The target is the UPF0102 protein HLUCCO07_13535 from Rhodobacterales.

Target sequence: MTVQDKDKTLDDAIAEPACRSRGRRAHIAGALAEEQVMRHYAARGLRVVHRRWRGSRGEIDLVLRDGDAVVFVEVKSAPTHARAIESLRPAQAGRIRSAAQEFLGGELRGELTEMRLDVALVDGRGVVEVLENALADF

Starting minibinder sequence: MKVNFNGHEVELPEDVELVARKAVRLDGRPAVQVLLRSSDGDEVFLHAPADDEEGVILYLNGLRLRITVDKDLNVTARPVD

Computed backbone of the complex, before any changes:
Amino acid sequence: MTVQDKDKTLDDAIAEPACRSRGRRAHIAGALAEEQVMRHYAARGLRVVHRRWRGSRGEIDLVLRDGDAVVFVEVKSAPTHARAIESLRPAQAGRIRSAAQEFLGGELRGELTEMRLDVALVDGRGVVEVLENALADF
Amino acid sequence: MKVNFNGHEVELPEDVELVARKAVRLDGRPAVQVLLRSSDGDEVFLHAPADDEEGVILYLNGLRLRITVDKDLNVTARPVD
Repeated sequence: MTVQDKDKTLDDAIAEPACRSRGRRAHIAGALAEEQVMRHYAARGLRVVHRRWRGSRGEIDLVLRDGDAVVFVEVKSAPTHARAIESLRPAQAGRIRSAAQEFLGGELRGELTEMRLDVALVDGRGVVEVLENALADF
Repeated sequence: MKVNFNGHEVELPEDVELVARKAVRLDGRPAVQVLLRSSDGDEVFLHAPADDEEGVILYLNGLRLRITVDKDLNVTARPVD
């Protein structure tokens, strides 16, 4: 969780957005959001190959394949899609890009592998919208 | 205020800066993603579908802003009320 209110470090095994005792519910909602996103991509023919892939440069929520192409996905959830994208910070986007490059280093074609860096947005009703290539550099 | 950014017109309130914009796809439909910077230095991503007069409401820097993108991918951010 990226937290402006907790601006010191985000090196947290935390799932705490605020000083509320609702961390358990937020954790459950996050897991449901990932499930909804996986179903969204599966309906479009993409295959999930990793969940919460962890490299030395960061963690990636979902890694999928579309044929030979690799799709890296960051999952963001909030009451609305507009709020969900607001939680994505430029520094986080950079870390995910770096982790994706590390993953590609292990692929047969290496840096020549076709890839996409998506953000999947889940609203309070579980509706998924995918902003394709949203984590790529501007 | 109106700004030309890489051949696209962007209309912004005085205390909001456009740092970057990018054409993207939202479930396959054309959209624009922008990175905005408030006078406080906070940066936020947002996106809006192209050719949608309703746009998206964003709260930034104490203002409620309506973000719209026209069919030519020009971006307008105007205060609401």

All structures and binding effects here are computed predictions, and experiments might show something different.

Trial 1 makes the mutation D27I in a binder loop. Against the target, the variant is predicted to perform worse than the parent, meaning the best design so far, here the starting sequence. An acidic side chain becomes a branched hydrophobic one, but neither design can be placed reliably on the target, so contacts cannot explain the decline.

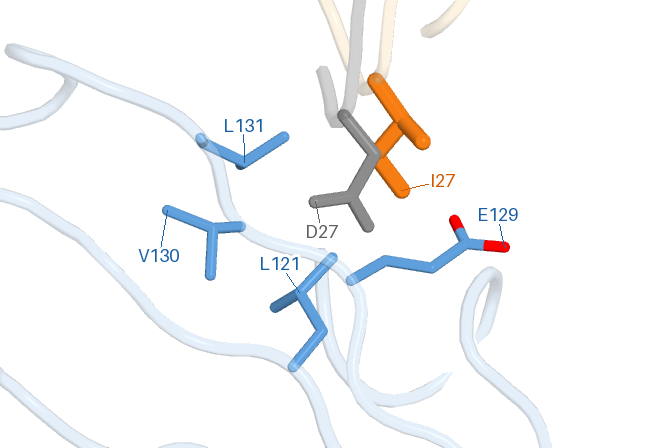
D27I near target L121 and E129 to L131, with the old binder overlaid on the new pose, the old side chain gray, the new one orange and target residues blue. In every panel, a dashed line is a polar contact in that particular model; the text goes by what most predictions agree on, which may be fewer bonds.

Trial 2 puts E43L in the binder's fifth strand. Carrying it, the binder is expected to attach less firmly. Leucine removes a negative charge and adds nonpolar surface, but with the binding mode uncertain before and after, no particular interaction can be blamed.

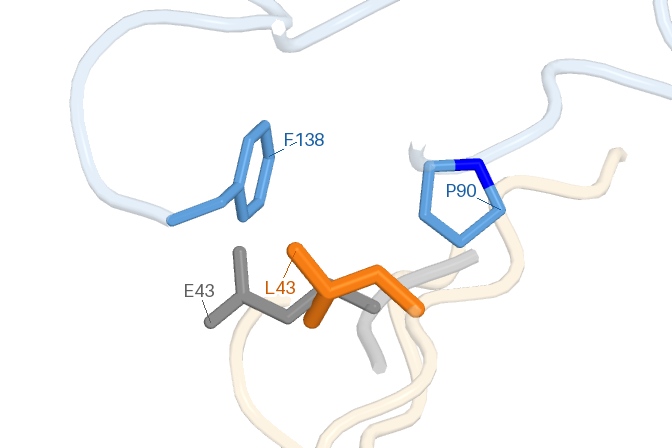
E43L near target P90 and F138, with the old binder overlaid on the new pose.

Trial 3 swaps A20Y and K22V into the third strand, and the design ends up a weaker binder in the prediction. One position gains an aromatic ring and the other loses a positive charge. There is still no dependable complex to inspect, and the two effects cannot be separated. The starting sequence remains the parent.

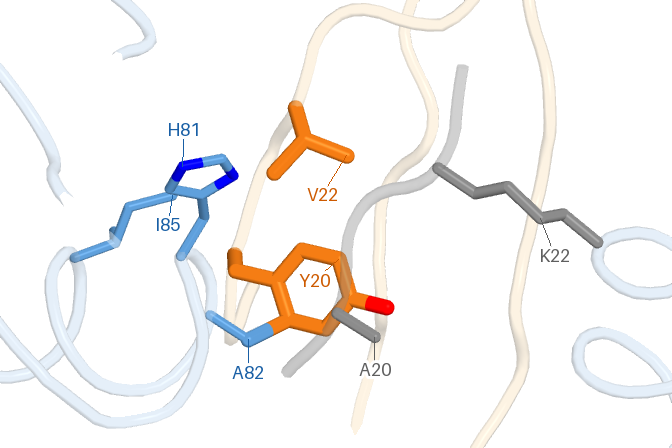
A20Y and K22V with target H81, A82 and I85, the old binder superimposed on the new pose.

Trial 4 engineers V44K into the fifth strand, and the target is predicted to find this binder a tighter partner. Where the parent has no well-defined placement, the variant has one, though binder K44 only grazes target R89. So slight a contact does not explain the gain, and the position may simply suit a polar side chain better than valine. V44K is carried forward.

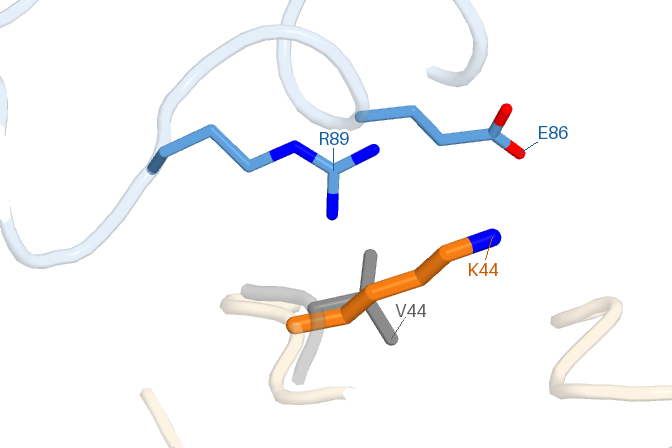
V44K beside target E86 and R89.

Trial 5 combines L26Y in the third strand with Q33W in the fourth. The variant's modelled grip is far looser than before. In the parent, binder L26 rests against target L131, while binder Q33 hydrogen bonds to the backbone of target A134 and lies against A134 and F138. With both mutations, the binder no longer has a clear position. The aromatic rings may be too bulky for these sites, and tryptophan lacks the glutamine amide, but either mutation could be responsible. Both are dropped.

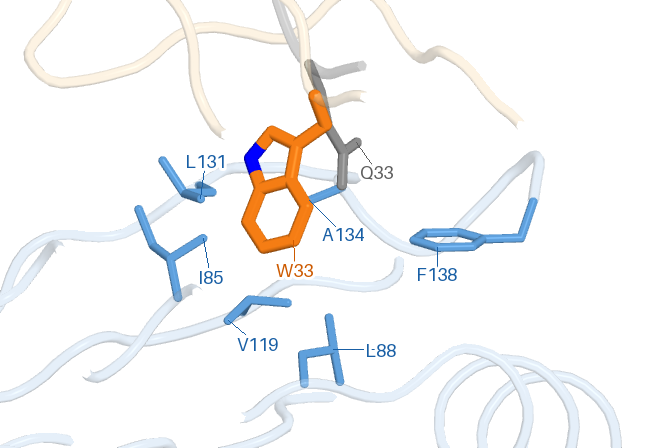
Q33W among target I85, L88, V119, L131, A134 and F138.

Trial 6 combines V24I in the third strand with L58Y in the sixth. Against the target, this variant is predicted to perform far better than the parent. Binder residue 24 touches target L131 as either valine or isoleucine. Binder L58 has no consistent partner, whereas Y58 reaches the target's helical residues A82 and I85. A ring covering these nonpolar side chains is a plausible source of the gain, although neither mutation is tested alone. Both join V44K in the parent.

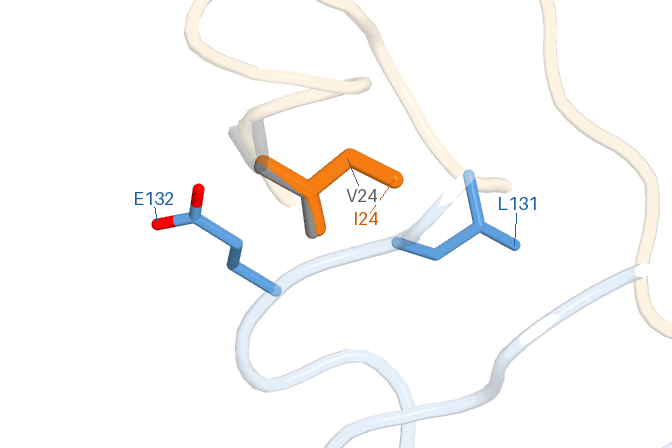
V24I next to target L131 and E132.

Trial 7 makes L26I in the third strand. With this mutation, the binder is expected to attach more firmly. Both isomers sit against E129 and L131 on a target strand. Around them, binder D27 shifts its packing from target E129 to V130, binder I24 loses contact with target L131, and binder L35 loses contact with target P90. Isoleucine branches close to the backbone and favors strands, so it may steady this segment, but the contacts alone do not settle the cause. L26I is kept, and the parent now holds V24I, L26I, V44K and L58Y.

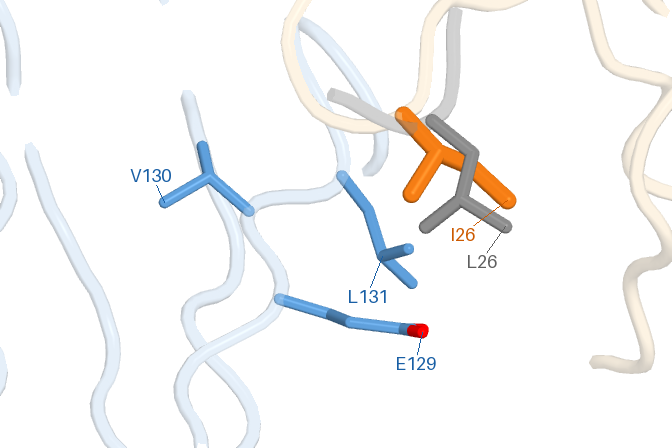
L26I alongside target E129, V130 and L131.

Trial 8 swaps H47E into the fifth strand, and the result is a much weaker predicted binder. In the parent, H47 nestles against target I85 and L131, linking a helix and a strand. The glutamate variant cannot be placed with confidence. Both target side chains are hydrophobic, so the likely problem is the cost of stripping water from a carboxylate to put it where a ring fits. The parent keeps H47.

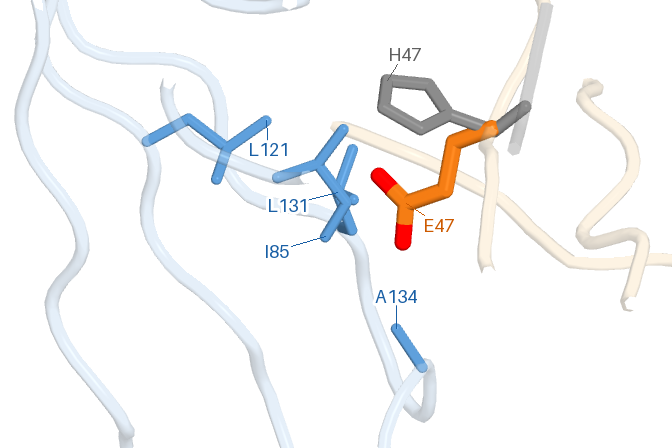
H47E near target I85, L121, L131 and A134, with the variant overlaid on the parent's pose.

Trial 9 builds K22Y into the third strand, and the target is expected to find the binder a far looser partner. The parent's K22 hydrogen bonds to the backbone of target N133 and A136 and lies along A134 and F138. With tyrosine, no reliable arrangement emerges. Lysine seems suited to this target loop because its flexible carbon chain can pack while its amine donates hydrogen bonds in several directions, which a rigid ring cannot copy.

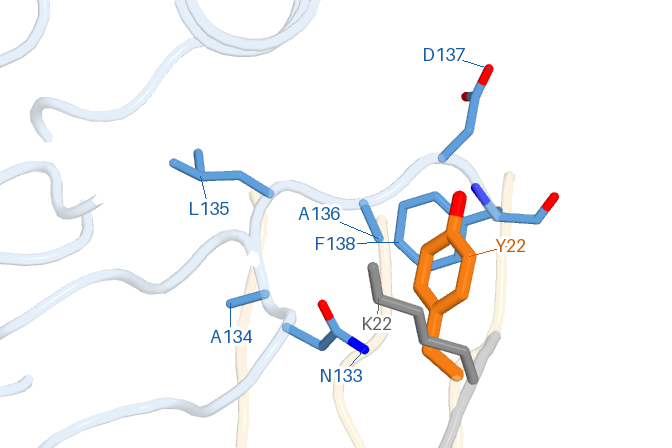
K22Y by the target loop from N133 to F138, with the variant overlaid on the parent's pose.

Trial 10 tests K22V alone. The variant's computed grip is much looser than the parent's. Valine still touches target F138, but it gives up the contact with A134 and the hydrogen bonds to N133 and A136. Binder Q33 also loses its bond to target A134, and binder D27 its packing against target V130. Renewed contacts of binder I24 with target L131 and binder L35 with target P90 evidently do not compensate. Valine appears too short and too nonpolar to hold the loop.

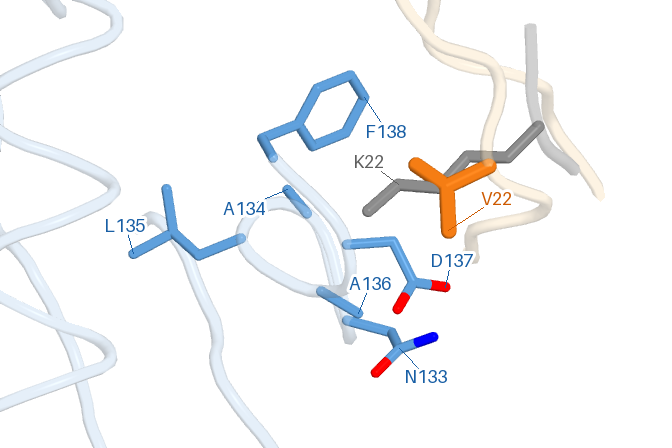
K22V facing target residues N133 to F138.

Trial 11 pairs K22V with I26H, both in the third strand. The variant performs far worse than the parent in the prediction. It replaces both the lysine that bonds to the target loop and the isoleucine that covers target E129 and L131, and its position on the target becomes uncertain. Since K22V is already very costly alone, the result says little about histidine at position 26. Neither mutation is kept.

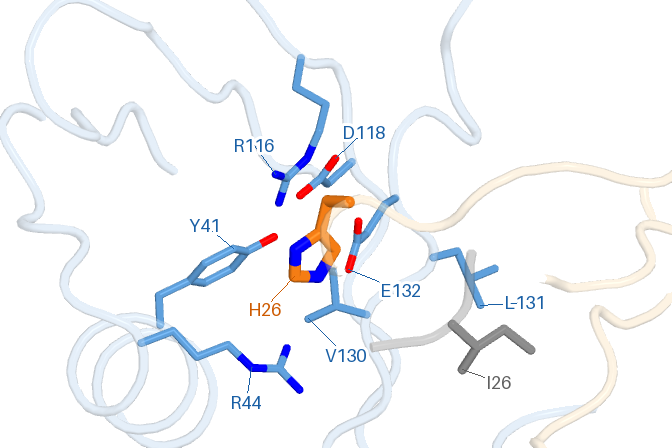
I26H with target residues including Y41, R44 and V130 to E132, the variant superimposed on the parent's pose.

Trial 12 makes R25H in the third strand. Carrying it, the binder is predicted to attach less firmly. Arginine and histidine both lie against target E132 and share a main-chain hydrogen bond with it, so the contacts do not account for the difference. One possibility is that arginine's positive charge complements the acidic E132 even without a salt bridge, while histidine is mostly neutral. R25 stays.

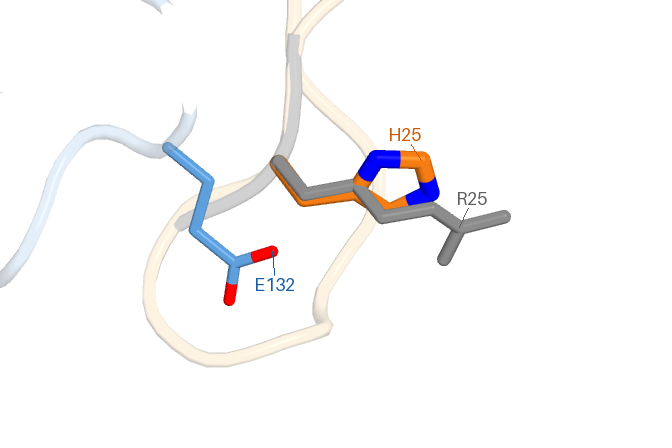
R25H next to target E132.

Trial 13 swaps N6G into a binder loop, and the design is predicted to bind about as well as the parent. Neither asparagine nor glycine makes lasting contact with the target, which fits the neutral result. Elsewhere, binder K22 gains a hydrogen bond to the backbone of target A134, and the backbone of binder E43 loses one to target R89. The parent is unchanged.

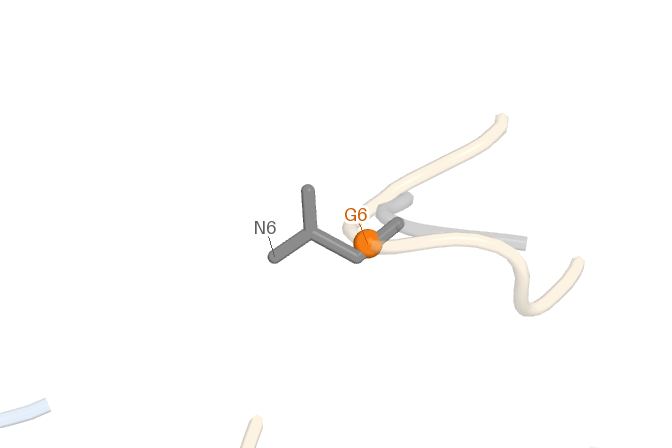
N6G in the binder, with no target residue near enough to draw.

Trial 14 engineers D27Y into the loop after the third strand, and the target finds the binder a much looser partner in the model. The parent's D27 hydrogen bonds to target H40 and to the backbone of V130, and also pairs with V130 through its own main chain and packs against it. Tyrosine instead leans on H40 and E129 and bonds to the backbone of V128 and E129. Binder K22 and H47 gain hydrogen bonds to target A134 and E129 respectively, and binder L35 touches target P90. These additions apparently matter less than the close fit of a small, polar aspartate at the strand's edge, and D27 stays.

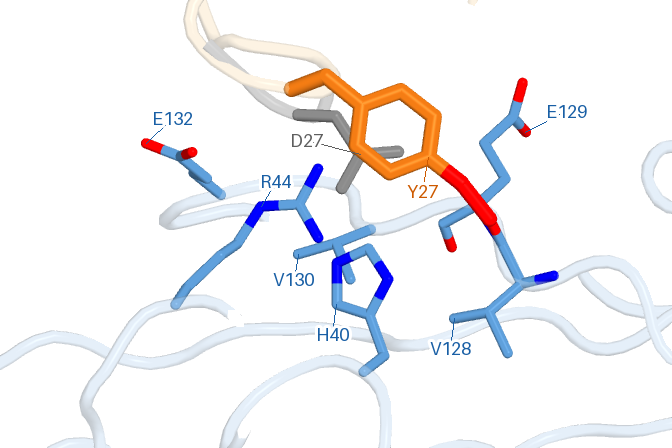
D27Y among target H40, R44, V128, E129, V130 and E132.

Trial 15 makes K22L in the third strand. The variant's predicted grip is far looser than before. Leucine fits against target A134, A136 and F138 but cannot form lysine's hydrogen bonds. Binder Q33 loses its bond to target A134, and both Q33 and binder L35 lose contact with target F138, with L35 meeting P90 instead. As with valine, hydrophobic contact seems a poor substitute for an amine that engages the loop's backbone.

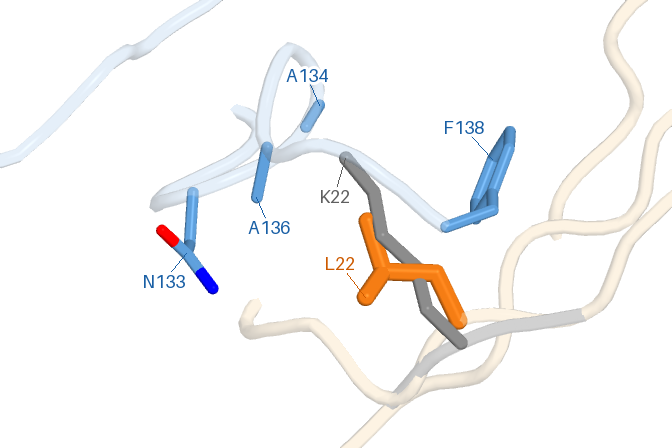
K22L by target N133, A134, A136 and F138, with the old binder overlaid on the new pose.

Trial 16 puts I26R in the third strand. Against the target, the variant is computed to perform far worse than the parent. Isoleucine packs against target E129 and L131, whereas the arginine variant has no trustworthy placement. Arginine could in principle pair with E129, but the result suggests that compact nonpolar packing beside L131 matters more. The parent keeps I26.

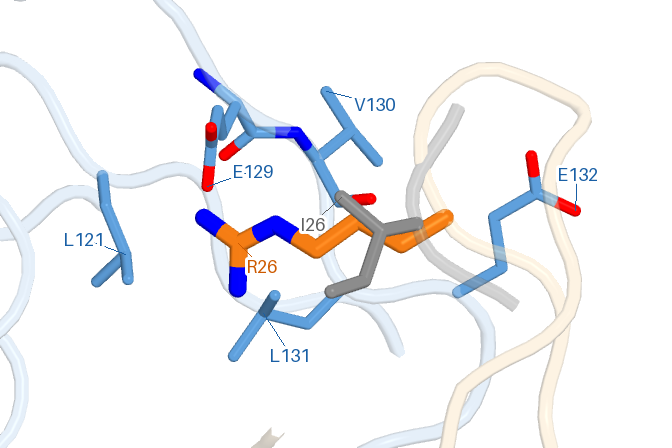
I26R near target L121 and E129 to E132, with the variant overlaid on the parent's pose.

Trial 17 reverses a charge in the third strand with K22E. With it, the binder is expected to attach much less firmly. The parent's lysine bonds to target N133 and A136, while the variant settles into no clear complex. Glutamate cannot donate hydrogen bonds to backbone carbonyls, and nearby target D137 may repel it. The feature it shares with tyrosine, valine and leucine is the lack of lysine's amine, which is probably the common cause.

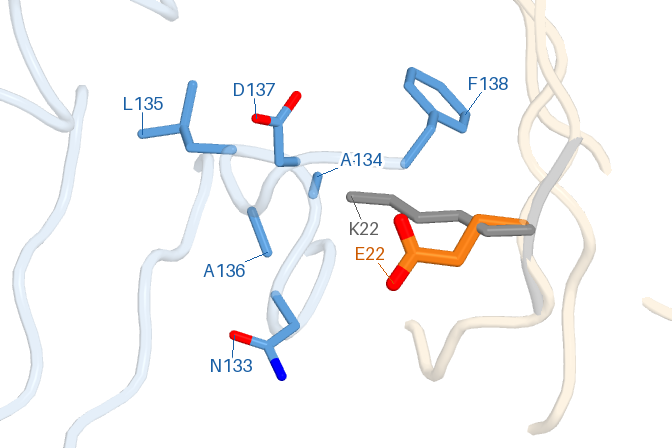
K22E by target residues N133 to F138, with the variant superimposed on the parent's pose.

Trial 18 swaps L35K into the fourth strand, and the design ends up a far weaker binder in the prediction. Leucine touches target F138, and lysine touches both F138 and P90. Contact is preserved, but neither nonpolar partner can satisfy a buried amine's need for hydrogen bonds as water does, which probably explains the loss. L35 stays.

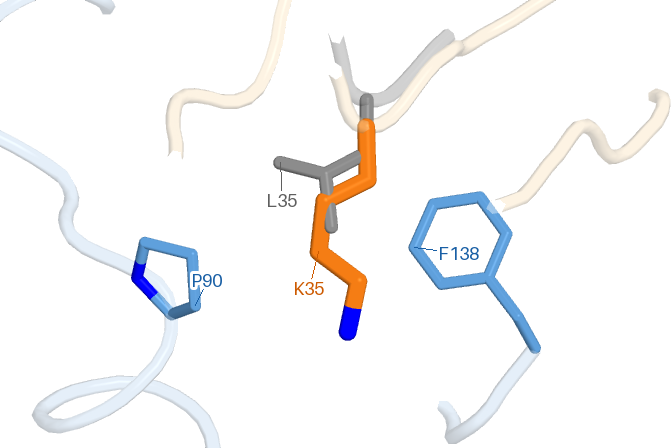
L35K beside target P90 and F138.

The best design overall is the trial 7 variant, carrying V24I, L26I, V44K and L58Y. It is predicted to bind far better than the starting sequence, and its interface is modelled with confidence.

Final sequence: MKVNFNGHEVELPEDVELVARKAIRIDGRPAVQVLLRSSDGDEKFLHAPADDEEGVIYYLNGLRLRITVDKDLNVTARPVD

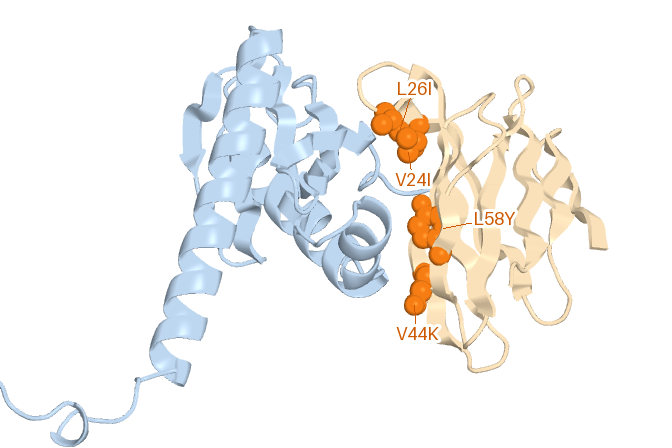
The whole final complex, with the target pale blue, the binder pale orange and the side chains that differ from the start as orange spheres.

The predictions favor a binder that follows the target strand from E129 to E132 and holds the loop after it. Along the strand, binder R25 and D27 pair with the target's main chain, and the backbone of binder G28 bonds to target E132. The preferred side chains are arginine over histidine at 25, a compact hydrophobic one at 26, with isoleucine ahead of leucine, and aspartate at 27 to reach target H40 and V130. At the loop, binder K22 and Q33 supply hydrogen bond donors for the target backbone, while binder A20, L35 and F45 give target F138 nonpolar surroundings.

Toward the target's helices, the favored design presents rings: F45 against target L88, R89, P90 and A93, H47 against I85 and L131, and Y58 against A82 and I85. The benefit of Y58 is seen only together with I24, and F45 is never varied. Target R89 takes a salt bridge from binder D42 and a hydrogen bond from the backbone of binder E43, and lysine does better than valine at neighboring position 44.

The predictions argue against replacing the amine at binder position 22, putting a bulky or hydrophobic residue at 27, or enlarging 26 and 33 together into aromatics. They also disfavor charged side chains at 26, 35 and 47, where the binder meets hydrophobic parts of the target.